Side-chain edits in a minibinder against aminoglycoside adenylyltransferase

The target is an aminoglycoside adenylyltransferase from Bacillales: MLIQDEVLYLRPVTPRDAEAIHASVTEPEIRYLTGTHSLFTVEQVRQHIVTCEDDDSRIDFAVCLREDDTMIGEGGIVEIDVANQLAYFRIAMLGMKNTGKGYGTRAVLLAVRYVFDVLKLNRLQLEVYSHNPHAKRSYEKVGFQVEGILREKLLWDGVYSDEIVMSILRKDYEKKGTAQ

The starting design is a 69-residue minibinder: MTLREILSRMSPRDRERFLREFRRFLRKRGFDGDIDFDDFDPSNTRNDRLLMQFYEEFQIALELDRRPI

Predicted complex (target, then binder):
Amino acid sequence: MLIQDEVLYLRPVTPRDAEAIHASVTEPEIRYLTGTHSLFTVEQVRQHIVTCEDDDSRIDFAVCLREDDTMIGEGGIVEIDVANQLAYFRIAMLGMKNTGKGYGTRAVLLAVRYVFDVLKLNRLQLEVYSHNPHAKRSYEKVGFQVEGILREKLLWDGVYSDEIVMSILRKDYEKKGTAQ
Amino acid sequence: MTLREILSRMSPRDRERFLREFRRFLRKRGFDGDIDFDDFDPSNTRNDRLLMQFYEEFQIALELDRRPI
């Protein structure tokens, strides 16, 4: 097990997770929230996971319930830049059924704890679309702050949304007392 | 398309990621040393095939990695 709290644990994504991830990225609401225009096959998802397993500039994880090991989300700490002590972050719940229960915020906090306490980086960055205010609020609760806005970066069904750049620094993490 | 043309359409961040991952892709396939950008154009059939294969995989990876919830 990579890292956990009383409800969730994060573990490495494996190729056996491809079907669950594929099912989620085909749900229309998930696609809208994440701005995903492309369609993927299960085999394309599986091959991406295989490729990522051999890439030491990233860590890809599954979000699982401790009570029954159900996979409820997935994410990654990606483009790890050791020279500048930074990385980029993404996370998604698997399907709308796993949203709205506080799991996302817990999972983000676990990943942030791993980044600062285990990887010992200084900065973690993410992007979130303006039409996804629930995700933005979850990131703010963890301590992410807005750094910029890429105006009208996404067009979806004739409606533009902005891409919001957010980050959290080690000093912000240490102030909240989440370092353990 | 040439490697230079592909890179010219990318942000600095994506270009840096592309080159890092392409070097790794090539190393696994027996290439040594730095990428010679001029060796990757349609006139070099083998290298062009490798570039196009990697580029397709890279575009999928970008889409999968830029899915914020």

All structures and effects on binding described here are computed predictions, not measurements.

The site on the target has an acidic stretch, including Asp54, Asp55, Glu79 and Glu127, with Arg58 and Arg90 nearby. It also offers a less charged surface around Phe40, Gln44 and His48, and accessible strand backbone at Ile91. The binder's second helix presents Arg13, Arg17, Arg24 and Lys28 to the acids. Its third helix lays Ile60 and Leu64 against target Phe40, and its tail, Arg67 to Ile69, reaches the strands.

The first variant changes Ala61 to Val and Arg67 to Ala, and the prediction is that binding diminishes. Binder Arg67 had lain against target Val25 and Thr34 and formed a salt bridge with Glu74, while binder Ala61 only grazed target His48. The variant cannot be placed reliably, so its contacts are unknown. Losing the arginine is a plausible cause, though the valine may contribute. The starting design stays.

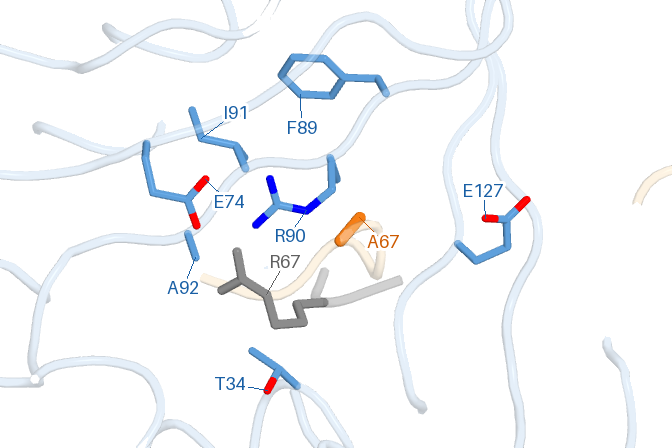
Arg67 to Ala, overlaid on the earlier pose near target Thr34, Glu74 and Arg90, with the old side chain gray, the new one orange and target residues blue. The close-ups each come from a single predicted structure, whose polar contacts are dashed; the text goes by what most predictions agree on, which may be fewer bonds.

With Pro68 to Asn, the binder is predicted to hold the target more avidly. The proline rested on target Glu127, Val128 and Tyr129. Asparagine instead lies against target Arg90 and hydrogen bonds to Tyr139 and the backbone of Ile91 and Glu127. Its amide can both donate and accept hydrogen bonds, which probably suits these strands better than a proline ring does. The edit is kept.

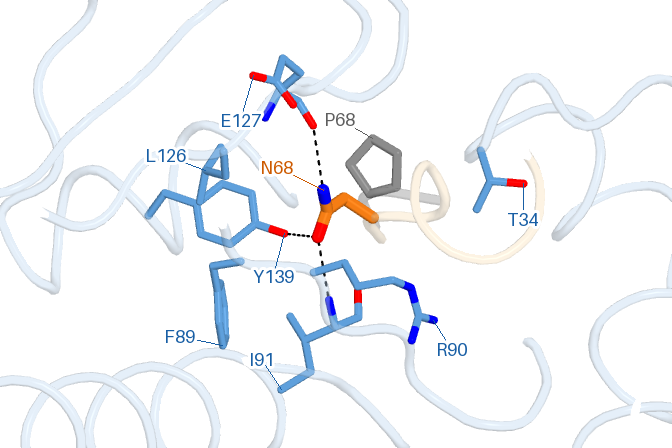
Pro68 to Asn, among target Arg90, Ile91, Glu127 and Tyr139.

Changing Arg20 to Gln gives a variant expected to bind about as well as the best design so far. The arginine only brushed target Ser57 and Glu79, and glutamine just reaches Ser57, so little appears to be lost or gained. The edit is not carried forward.

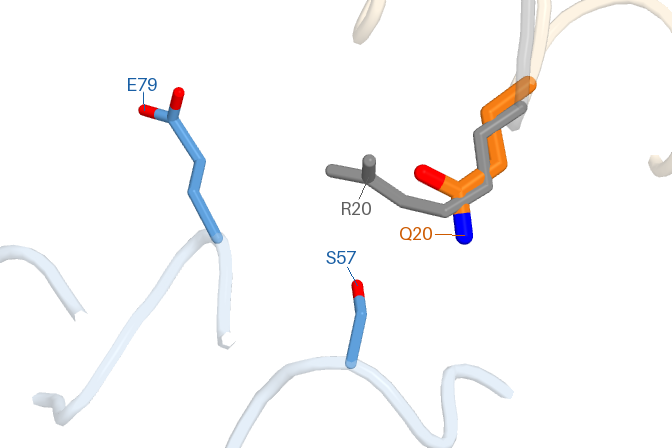
Arg20 to Gln, beside target Ser57 and Glu79.

After Arg20 to His and Glu63 to Ala, the modelled binding is tighter. Histidine hydrogen bonds to target Asp55 and Ser57, as neither arginine nor glutamine did. Alanine gives up the glutamate's hydrogen bonds to the target loop at His37 and Ser38 but still touches Phe40. Binder Arg24 also gains a salt bridge with target Asp54. The histidine's fit could explain the gain, as could removing an acid near an acidic target. Both edits are kept.

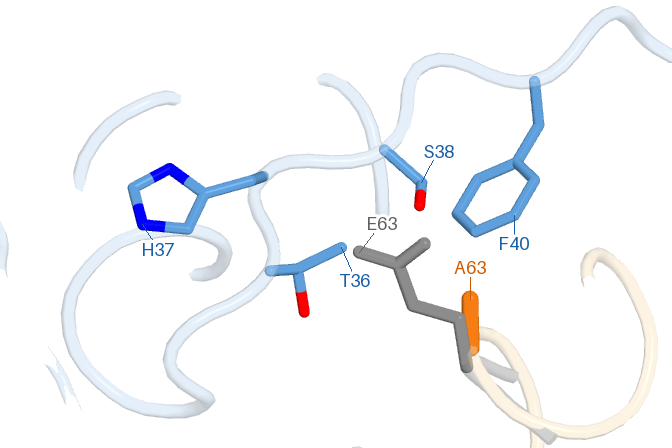
Glu63 to Ala, next to target Thr36, His37, Ser38 and Phe40.

With Ala61 to Lys and Ile69 to Lys, the predicted grip is far worse. Binder Lys61 pairs with target Asp55 but comes close to the positive Arg58, and binder His20 loses its hydrogen bonds to target Asp55 and Ser57. Binder Lys69 keeps the backbone bond to target Ile91 but loses the isoleucine's packing against Leu33, Thr34 and Ala92. A new salt bridge may be poor compensation for disturbing established contacts. Neither edit is kept.

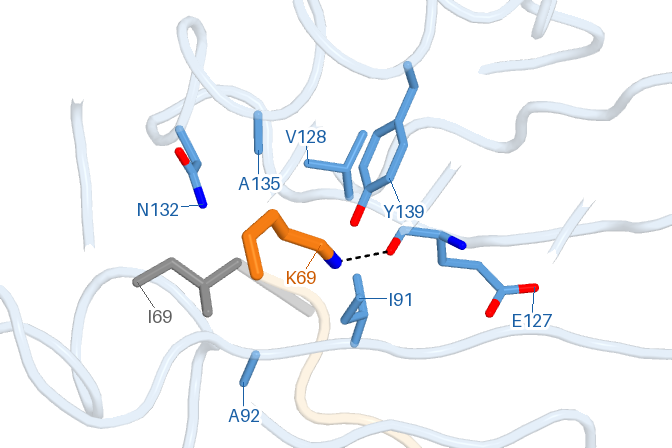
Ile69 to Lys, near target Ile91, Ala92, Asn132 and Tyr139.

The next variant combines Arg17 to Ala, Arg24 to Phe and Ile60 to Val, and its computed engagement with the target fades sharply. Binder Arg17 had a salt bridge with target Glu79, while binder Arg24 paired with target Asp54 and Asp55 and bonded to the Thr51 backbone. Neither replacement finds a lasting contact. Valine still touches target Phe40 and Gln44, so the lost charge pairs seem the likelier cause. All three edits are dropped.

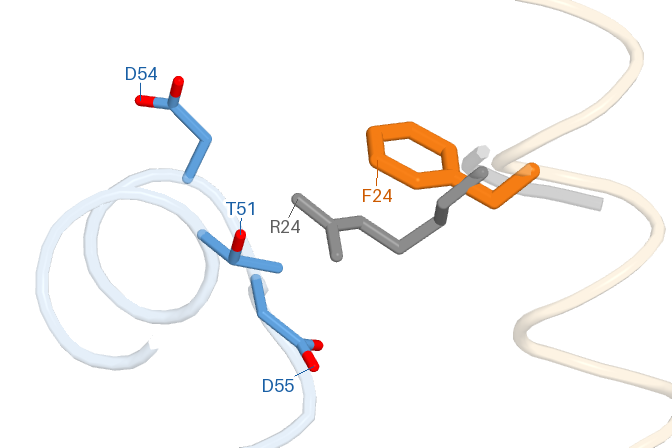
Arg24 to Phe, facing target Thr51, Asp54 and Asp55.

Pairing Arg24 to Phe with Gln53 to Glu is estimated to diminish binding. Binder position 53 makes no stable contact with either side chain, and the phenylalanine again finds nothing to replace the salt bridges to target Asp54 and Asp55. Both variants containing it suggest that an aromatic ring suits this acidic spot poorly, although neither tests it alone. The edits are set aside.

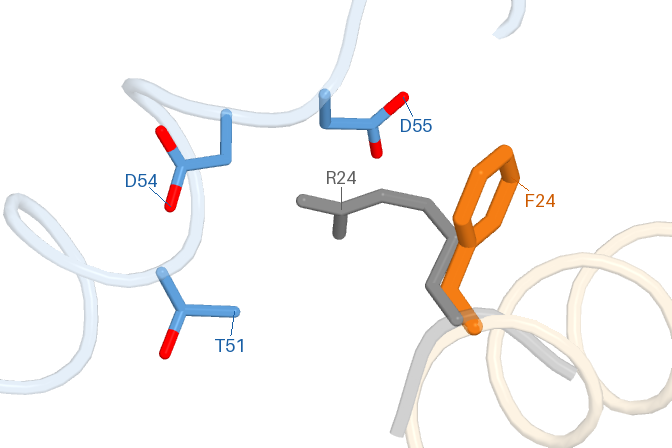
Arg24 to Phe in this variant, with target Thr51, Asp54 and Asp55.

With Glu57 to Tyr, the binder is expected to bind much as before. The glutamate had no consistent partner, whereas tyrosine lies along target Gln47, His48 and Thr51 and hydrogen bonds to His48. Meanwhile binder Asp65 trades its salt bridge with target Arg90 for a hydrogen bond to His48. These changes may offset one another, but the contacts do not settle why the added packing brings no gain. Glu57 stays in the binder.

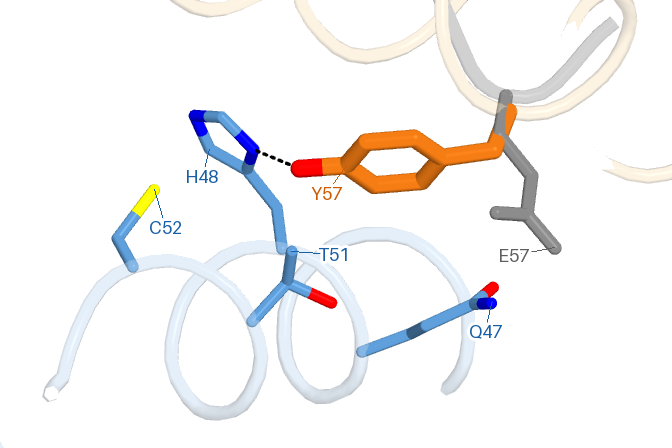
Glu57 to Tyr, alongside target Gln47, His48 and Thr51.

Against the best design so far, a variant with Arg17 to Leu and Asp65 to Arg is predicted to bind far more weakly. Leucine still touches target Glu79 but cannot pair with its charge. Binder Arg65 takes up that pairing, at the expense of the aspartate's salt bridges to target Arg58 and Arg90. Reversing a charge beside those arginines is probably costly, even on a mostly acidic site. Neither edit is kept.

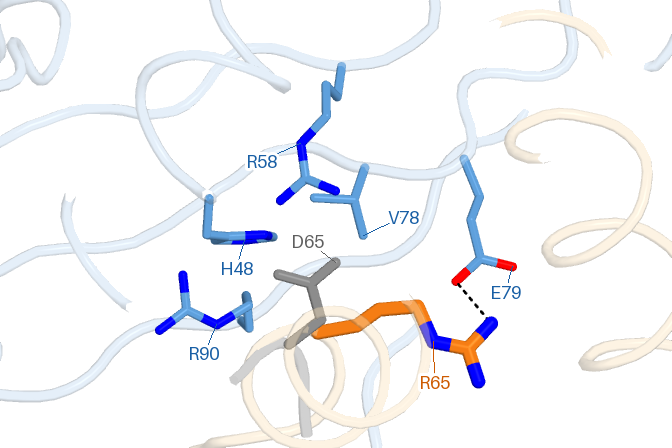
Asp65 to Arg, among target Arg58, Glu79 and Arg90.

After Arg13 to Gln alone, the modelled binding is much looser. The arginine lay against target Tyr88 and formed salt bridges with Glu79 and Glu127. The shorter, neutral glutamine scarcely reaches Glu79 and Tyr88. Farther along the binder helix, His20 and Arg24 lose hydrogen bonds too, which suggests that Arg13 helps seat the whole helix. The arginine stays.

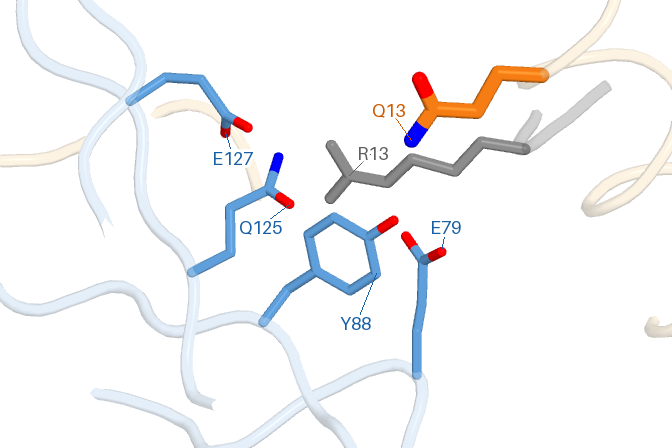
Arg13 to Gln, near target Glu79, Tyr88 and Glu127.

With Asp65 to Trp and Arg67 to Glu, the binder is computed to grip far worse. No dependable bound arrangement emerges, so only the old contacts offer clues. Tryptophan removes the acid that paired with target Arg58 and Arg90, and glutamate puts a negative charge where target Glu74 had a positive partner. Either could be damaging, and both are discarded.

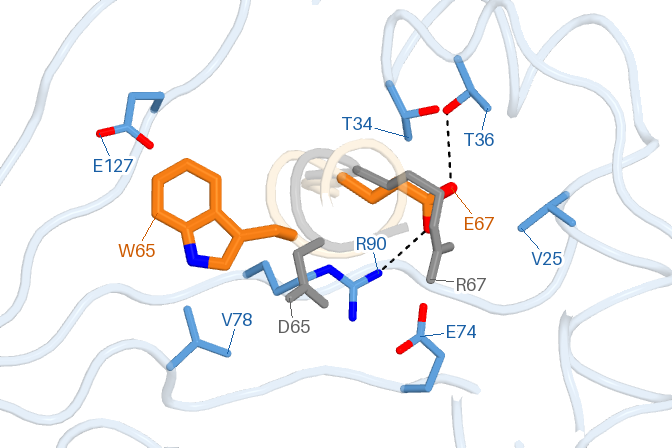
Arg67 to Glu and Asp65 to Trp, with target Val25, Thr34, Glu74 and Arg90.

For the variant with Arg13 to Asn, Lys28 to Arg and Ala63 to Gly, predicted engagement falls steeply. Its position on the target is also uncertain. Losing binder Arg13 could be enough, given the glutamine result. However, glycine also removes a contact with target Phe40 and may loosen the binder helix, while the edit at binder position 28 preserves the charge that paired with target Asp54. None is kept.

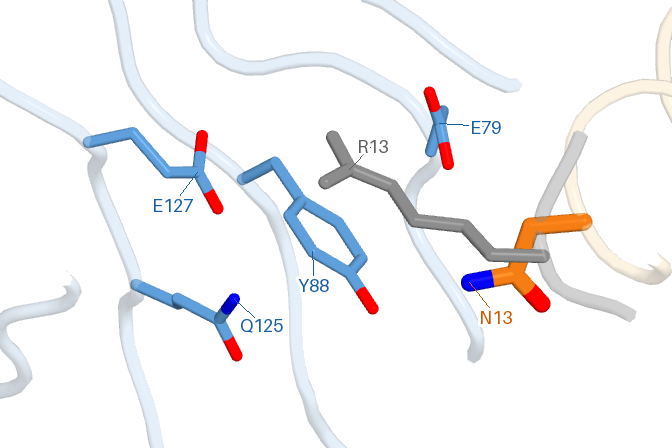
Arg13 to Asn, with target Glu79, Tyr88 and Glu127.

Together, Arg17 to Ala, Glu57 to Tyr and Ile69 to Ala are estimated to boost binding. Binder position 17 loses its salt bridge to target Glu79 but also escapes the like charge of Arg58, and binder Arg66 now pairs with that glutamate. The tyrosine rests on target Gln47 and Thr51. Binder Ala69 gives up the isoleucine's contacts, and its backbone bonds to target Tyr139.

Tyrosine alone made little difference, and Ala17 appeared earlier in a much poorer variant, so the benefit may depend on the combination. All three edits are carried forward.

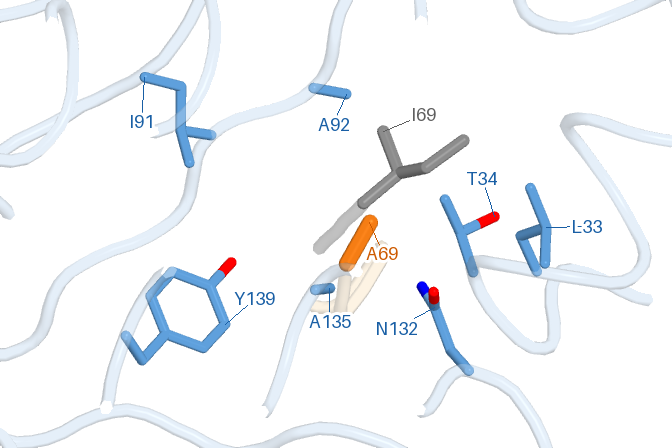
Ile69 to Ala, near target Leu33, Thr34, Ile91 and Tyr139.

With Glu16 to Lys and Glu21 to Phe, the binder is expected to bind more avidly. Binder Glu16 had no regular partner, and lysine reaches target Asp81 for a salt bridge. Binder Glu21 sat near the like charge of target Asp55, whereas phenylalanine settles against His48, Thr51 and Cys52. Each edit removes an acid from the helix facing the acidic stretch and adds a contact, so both plausibly help. Both are kept.

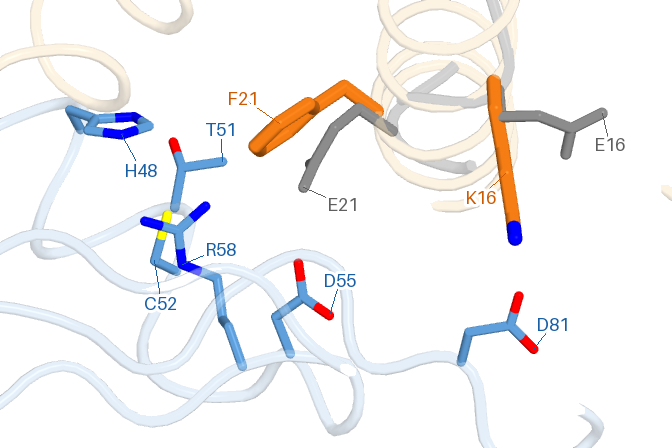
Glu21 to Phe and Glu16 to Lys, with target His48, Thr51, Cys52, Asp55 and Asp81.

Changing Asp65 to Thr and Arg67 to Lys gives far weaker predicted binding than the best design so far. Threonine hydrogen bonds to target Arg58, but lacks the aspartate's salt bridge there and its bond to His48. Lysine keeps the pairing with target Glu74 yet loses the arginine's contacts with Thr34 and Thr36. Binder Phe21 also loses some packing. Charge at position 65, the broad guanidinium group at 67, or both seem to matter. The edits are dropped.

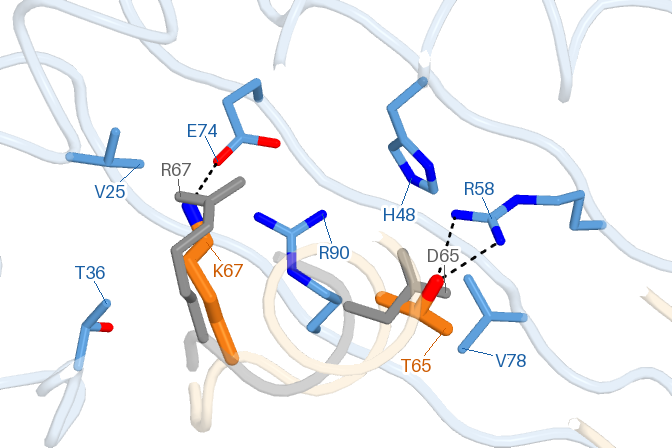
Arg67 to Lys and Asp65 to Thr, among target Val25, His48, Arg58, Glu74 and Arg90.

After Ile60 to Ala and Leu64 to Phe, the computed binding is looser. Alanine hardly reaches target Phe40 and Gln44, which the isoleucine covered. Phenylalanine keeps the leucine's packing with target Phe40, Val45 and His48 and adds Ile21, but the backbone bonds from binder positions 64 and 67 to target Arg90 disappear. The smaller residue may leave a gap, or the larger one may displace the backbone. Neither is kept.

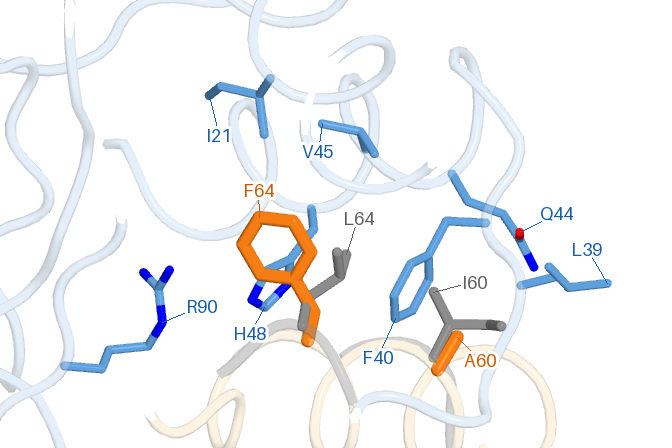
Leu64 to Phe and Ile60 to Ala, beside target Ile21, Phe40, Gln44, Val45 and His48.

With Phe21 to Tyr, the binder is predicted to grip the target worse. Tyrosine hydrogen bonds to target Asp55 and Arg58, but the ring no longer lies on His48, Thr51 and Cys52, and binder Arg24 loses its salt bridge to target Asp55. The added hydroxyl appears to draw the ring off its seat and compete for an acid that already had a partner. Phenylalanine stays.

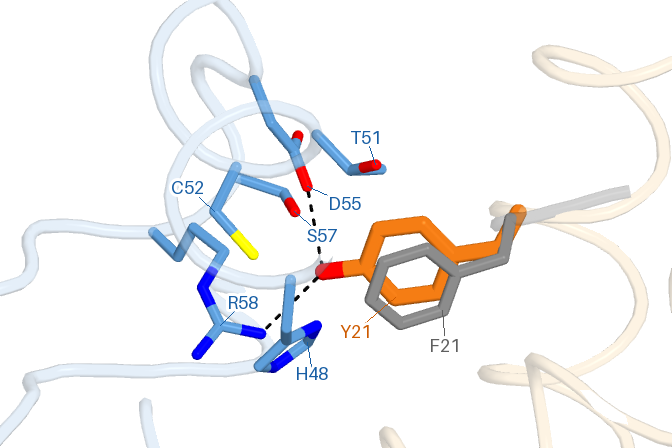
Phe21 to Tyr, near target His48, Thr51, Cys52, Asp55 and Arg58.

The best design overall carries Glu16 to Lys, Arg17 to Ala, Arg20 to His, Glu21 to Phe, Glu57 to Tyr, Glu63 to Ala, Pro68 to Asn and Ile69 to Ala. It is predicted to bind far better than the start, with a confidently modelled interface.

Its sequence is: MTLREILSRMSPRDRKAFLHFFRRFLRKRGFDGDIDFDDFDPSNTRNDRLLMQFYEYFQIALALDRRNA

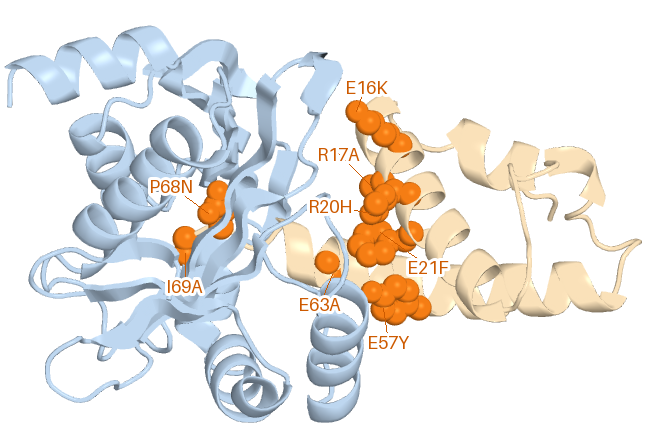
The final complex, with the target pale blue, the binder pale orange and side chains that differ from the start as orange spheres.

On the binder's second helix, the predictions favor positive side chains that meet the target's acids. Arg13, paired with target Glu79 and Glu127, has the most direct support. Combined edits also point to Arg24 facing target Asp54 and Asp55, Lys16 facing target Asp81, and His20 bonding to target Asp55 and Ser57. Binder position 21 does best with a nonpolar ring against target His48, Thr51 and Cys52.

On the third helix and tail, they favor aliphatic Ile60 and Leu64 over target Phe40, acidic Asp65 beside target Arg58, Arg67 reaching target Glu74, and Asn68 bonding to the target's strand backbone. Alanine is accommodated at binder positions 17, 61, 63 and 69. The predictions argue against removing the arginines at 13, 24 or 67, placing positive charge beside target Arg58, and adding polar contacts that displace existing packing or salt bridges.